User: The target is a DUF1203 domain-containing protein from Streptoalloteichus.

Target sequence: MSDYRVVALSPEVVEEVRRTHRAPDYGHPAWLEEKHPAGAPCRTCLRRFEADEPRLLFTYDAFRGRATPPLPGPIYVHAVECERYAPDEPLPPYFVDKPMTFQAYGDGRRLVSERQVDNNAAETIADMFARPEVSYVHARSADAGCYLFTVERPAREA

Starting minibinder: MPRILFVVSEKTGDPFAIHPNGDLTIPMNIRESDKVRVYLLEDGKQEKRIMTLKEAEELIEELQ

All structures and binding changes here are computed predictions, not laboratory measurements.

Claim: the F6L/R37N candidate and its parent, the starting design, bind about equally. True or false?

Reply: False; it is predicted to bind far worse. In the binder's first strand, Leu6 loses Phe6's contacts with target His28, Phe58 and Thr59. In the second, Asn37 gives up Arg37's hold on target Glu33, Lys35 and His36. Either shortened side chain could be responsible.

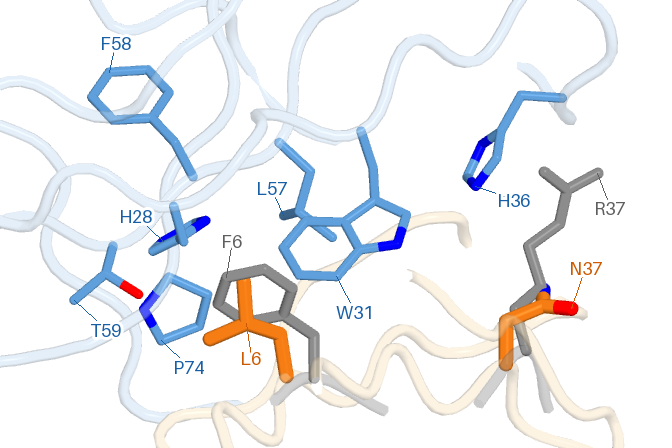
F6L/R37N near target His28, His36 and Phe58, with old side chains gray, new ones orange and target residues blue. Dashes in these pictures mark polar contacts in a single prediction; only those that persist from model to model count as bonds in the text.

User: Can Q46A out-bind the parent?

Reply: No, it falls short in the prediction. In the binder's third strand, Ala46 still rests against target Pro29 and Trp31 but cannot make glutamine's hydrogen bond to the Ala30 backbone. That may be part of the cost.

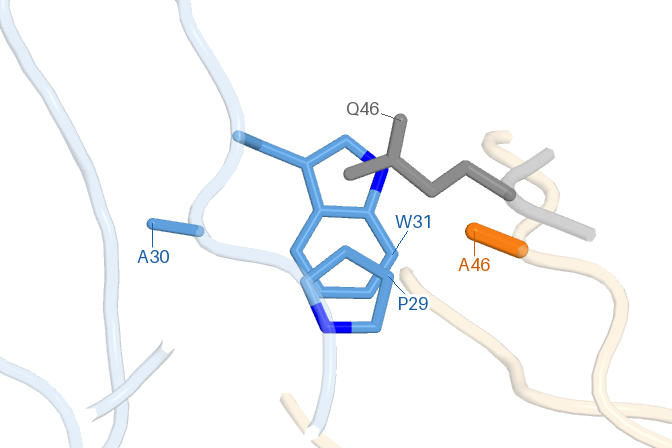
Q46A beside target Pro29, Ala30 and Trp31.

User: State whether V8L/T12Y/A17H is favourable or unfavourable for binding.

Reply: Strongly unfavourable, as modelled. Binder Leu8 stays marginal, Tyr12 loses threonine's faint loop contacts, and His17 keeps the backbone hydrogen bond to target Ala144. Binder Arg37 also lets go of target Lys35 and His36, which may matter, but no single edit can be blamed.

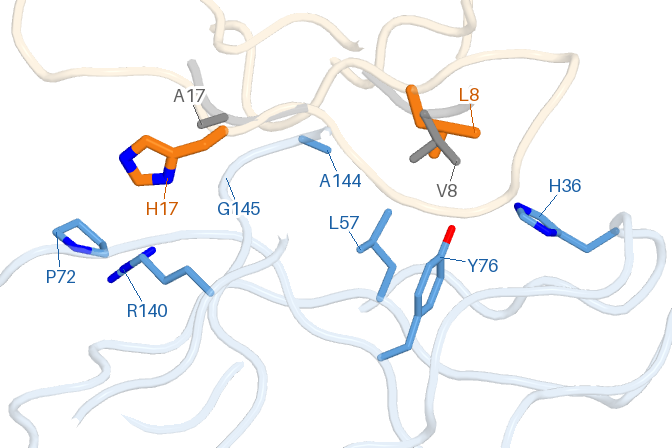
A17H and V8L with target His36, Tyr76 and Ala144.

User: Is the interaction likely to be reinforced by R37K?

Reply: No, it is predicted to be undermined. Binder Lys37 keeps the salt bridge to target Glu33 and hydrogen bonds to His36, but loses arginine's packing there and its bond to the Lys35 backbone. Charge alone seems insufficient; arginine's flat, branched tip can engage more partners at once.

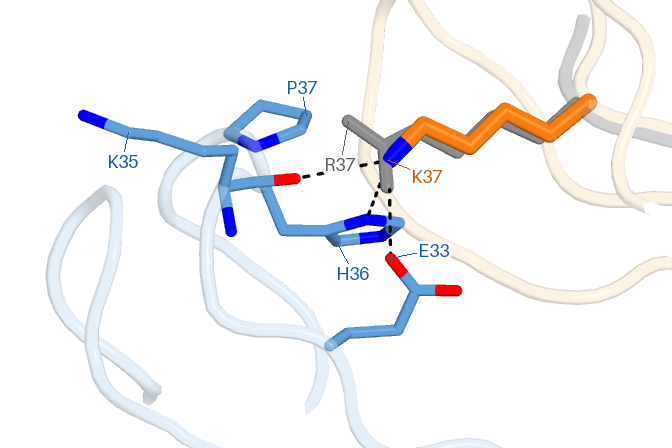
R37K with target Glu33, Lys35 and His36.

User: Characterise the effect of Q46R on binding.

Reply: Unfavourable: computed binding suffers. Like glutamine, binder Arg46 touches target Pro29 and Trp31 and bonds to the Ala30 backbone, so that bond is not enough. Binder Phe6 slips off target His28, but the contacts offer no clear explanation.

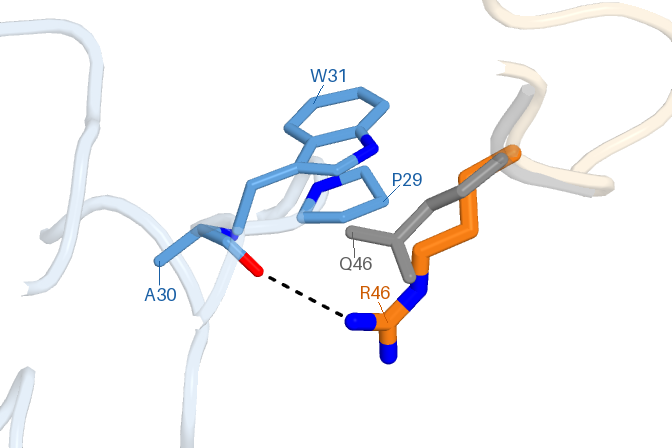
Q46R beside target Pro29, Ala30 and Trp31.

User: Claim: G13I/P15V/Q46M and the parent bind about equally. True or false?

Reply: False; this candidate is expected to bind worse. In the binder's loop, Ile13 meets target Gly39, which glycine only grazes, and Val15 keeps proline's partners. Binder Met46 loses the hydrogen bond to target Ala30, and binder Ala17 its bond to target Ala144. The edits' effects cannot be separated.

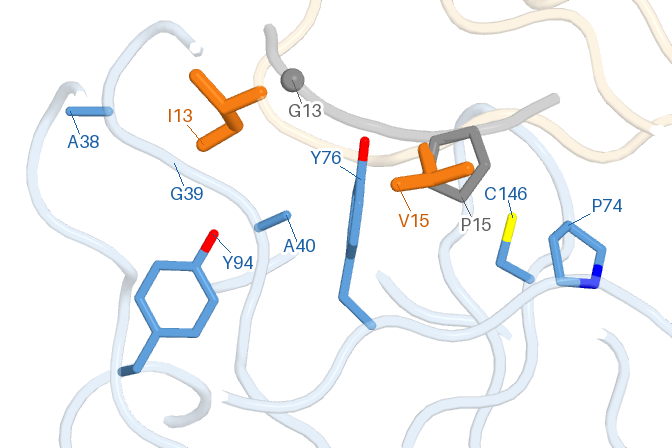
P15V and G13I with target Gly39, Pro74, Tyr76 and Cys146.

User: Can E10F out-bind the parent?

Reply: No, its predicted binding is weaker. The binder's loop residue Glu10 lies against target Pro37, whereas phenylalanine finds no stable partner. Binder Arg37 also loses target Glu33, Lys35 and His36, suggesting a partly indirect cost.

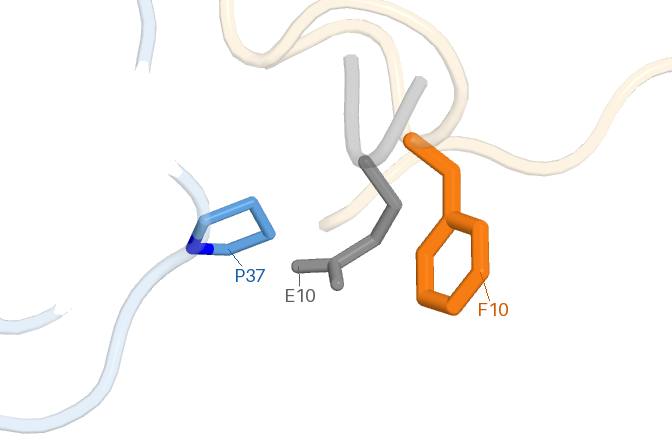
E10F near target Pro37.

User: Is L5V/T12E/E47A favourable or unfavourable?

Reply: Unfavourable, by prediction. Binder Val5 no longer reaches leucine's partners, target His28 and Trp31, while positions 12 and 47 remain peripheral. Binder Asp14 gains a salt bridge to target Lys98, but binder Ala17 loses its bond to target Ala144. The losses seem to outweigh the gains.

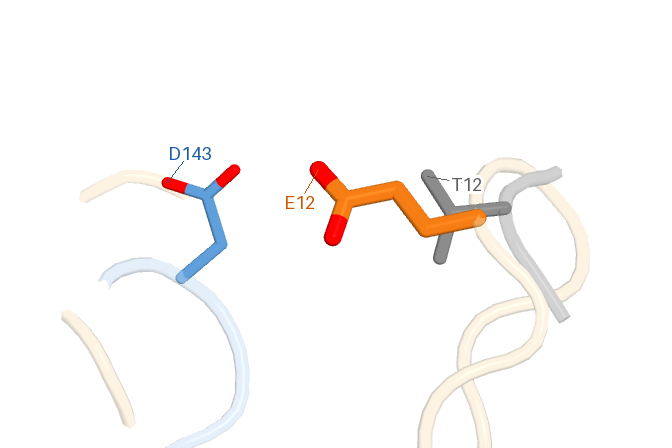
T12E with target Asp143.

User: Is Y39F likely to reinforce the interaction?

Reply: Yes, it is predicted to, and this candidate becomes the parent. In the binder's second strand, Phe39 keeps tyrosine's packing against target Trp31, Glu33 and Leu57, dropping the hydroxyl's bond to Glu33. This partly hydrophobic patch may prefer a less polar ring. Binder Val8 and Asp14 also settle against target Tyr76 and Ala40, respectively.

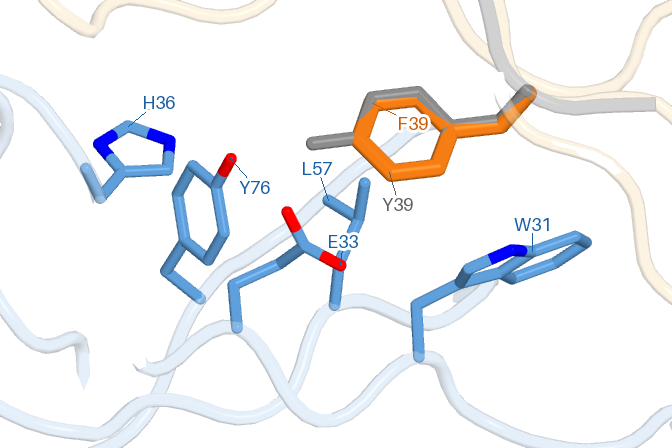
Y39F among target Trp31, Glu33 and Leu57.

User: Characterise the effect of A17K.

Reply: Neutral: modelled binding is about the same, so the parent stays. Binder Lys17 loses alanine's contact with target Gly145 but keeps the bond to Ala144. That bond joins two backbones, which may explain the tolerance.

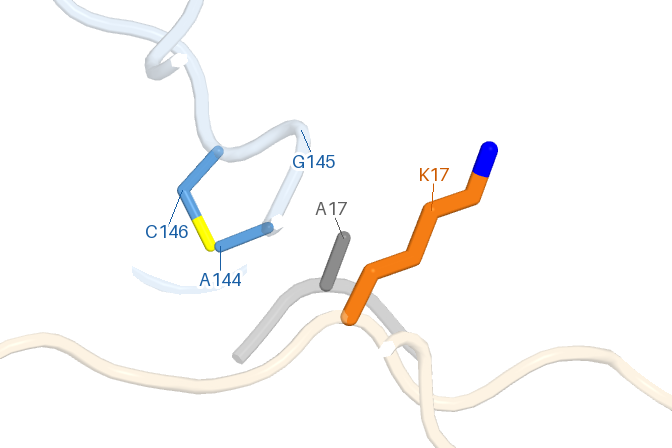
A17K beside target Ala144, Gly145 and Cys146.

User: Claim: E10D/A17P/R37L and the parent bind about equally. True or false?

Reply: False; predicted binding is much worse. Binder Pro17 has no amide hydrogen to donate, and the backbone bond to target Ala144 disappears. Binder Leu37 cannot make arginine's polar links to target Glu33 and Lys35, and the shorter binder Asp10 only brushes target Pro37. All three could contribute.

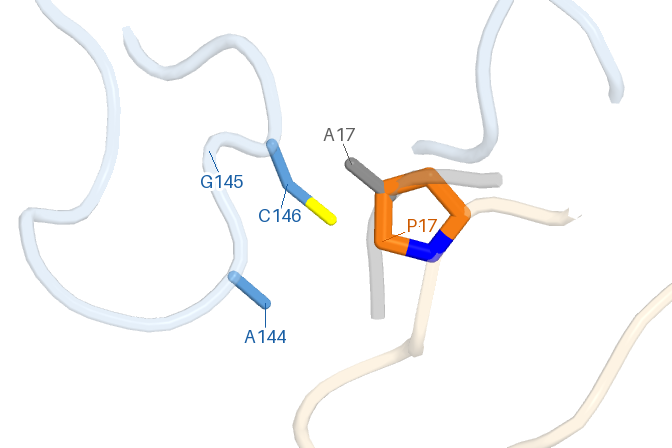
A17P beside target Ala144, Gly145 and Cys146.

User: Can D14N/R37F out-bind the parent?

Reply: No, it is expected to fall far short. Binder Asn14 touches target Ala40 as aspartate does, though without the charge. Binder Phe37 leans on target His36 and Pro37 but forfeits the links to Glu33 and Lys35. Losing arginine is a plausible cause, though not isolated here.

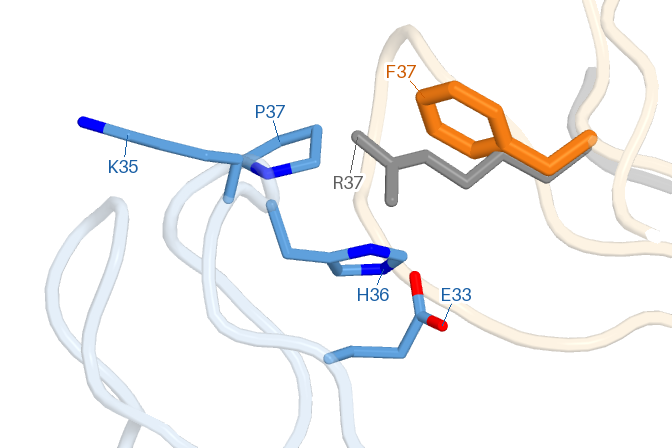
R37F with target Glu33, Lys35, His36 and Pro37.

User: State whether G13S/F16M is favourable or unfavourable.

Reply: Favourable in the prediction, and both edits join Y39F in the parent. Where binder Gly13 only skims a target loop, serine hydrogen bonds to the backbone of target Pro37 and Ala38 and rests on Gly39. Binder Thr12 gains a backbone bond to target Ala40, while position 16 stays marginal. A small polar residue plausibly suits this exposed backbone, though neither edit is tested alone.

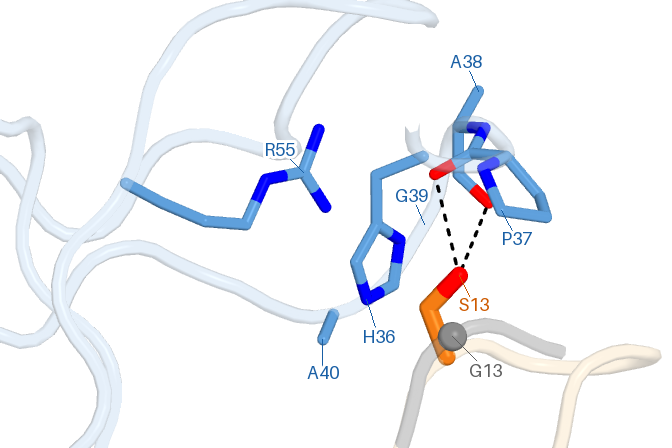
G13S beside target Pro37, Ala38 and Gly39.

User: Is the interaction likely to be reinforced by F6I/A17Q/T25V?

Reply: No, the prediction has it weakened. Binder Ile6 loses phenylalanine's contacts with target Phe58 and Thr59. Binder Gln17 adds hydrogen bonds to target Pro72 and Arg140, and binder Val25 keeps threonine's contact with target Ala144. Meanwhile, the binder's loop loses links to target Pro37 and Ala40, perhaps offsetting the new bonds.

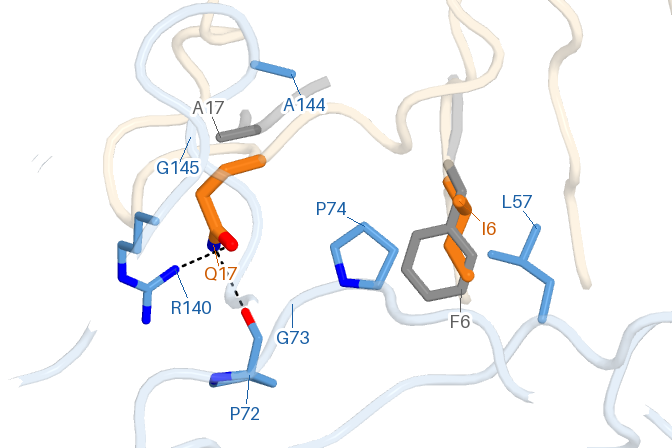
F6I and A17Q with target Leu57, Pro72, Pro74 and Arg140.

User: Characterise the effect of A17Q/Q46P.

Reply: Unfavourable: computed binding suffers greatly. Binder Gln17 again reaches target Pro72 and Arg140, but binder Pro46 loses the bonds that this parent's glutamine makes to the backbone of target Pro29 and Ala30. Proline also fits strands poorly, although its share of the loss is uncertain.

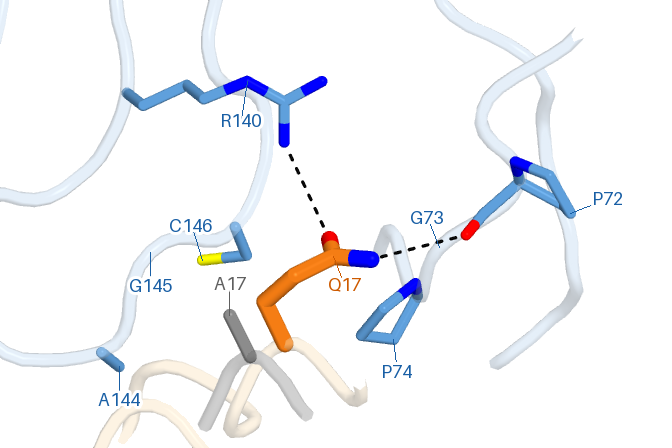
A17Q with target Pro72, Arg140 and Ala144.

User: Claim: F6I/D14E/L41F and the parent bind about equally. True or false?

Reply: False; it is predicted to bind better and becomes the parent. Binder Asp14 only grazes the target, whereas the longer glutamate forms a salt bridge with target Lys98 and a hydrogen bond with Ser141, despite the like charge of nearby Asp143. Binder Phe41 adds target Pro29 to leucine's contacts with His28 and Trp31. Binder Ile6 keeps target Leu57, Thr59 and Pro74 but loses Trp31 and Phe58. No edit can be credited alone.

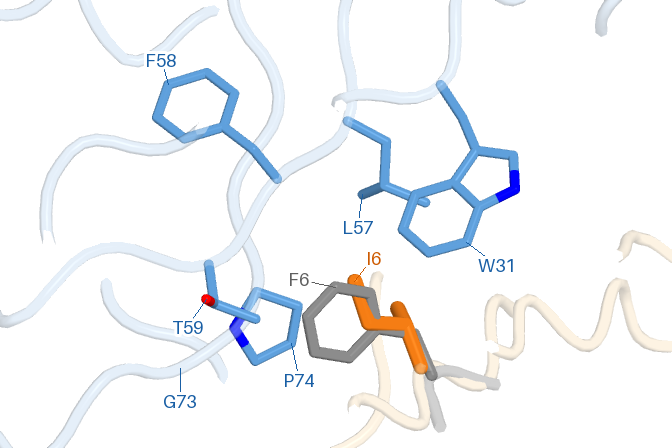
F6I among target Leu57, Thr59 and Pro74.

User: Which design is best overall?

Reply: The one carrying F6I/G13S/D14E/F16M/Y39F/L41F, which is predicted to bind far better than the start, with a confidently modelled interface.

Final sequence: MPRILIVVSEKTSEPMAIHPNGDLTIPMNIRESDKVRVFLFEDGKQEKRIMTLKEAEELIEELQ

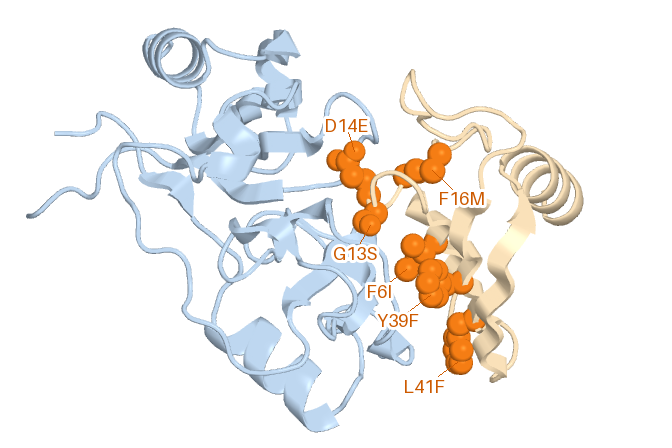
The final complex, with the target pale blue, the binder pale orange and side chains that differ from the start as orange spheres.

User: What does this target want from a binder?

Reply: The predictions favour hydrophobic strand residues, binder Ile6, Phe39 and Phe41, over the target's Pro29, Trp31, Leu57 and Pro74. Beside them they favour specific polar side chains: binder Arg37 for target Glu33, Lys35 and His36, and binder Gln46 for the target's Ala30 backbone.

In the binder's loops, they favour a small hydrogen bond donor at 13, an acid at 14 long enough to reach target Lys98, and a backbone at 17 free to bond with target Ala144. Of the retained edits, only Y39F is supported on its own.

They disfavour replacing binder Arg37, even with lysine, replacing Gln46, or putting phenylalanine at 10. Proline at 17 or 46 also looks risky, though both appear only alongside other edits.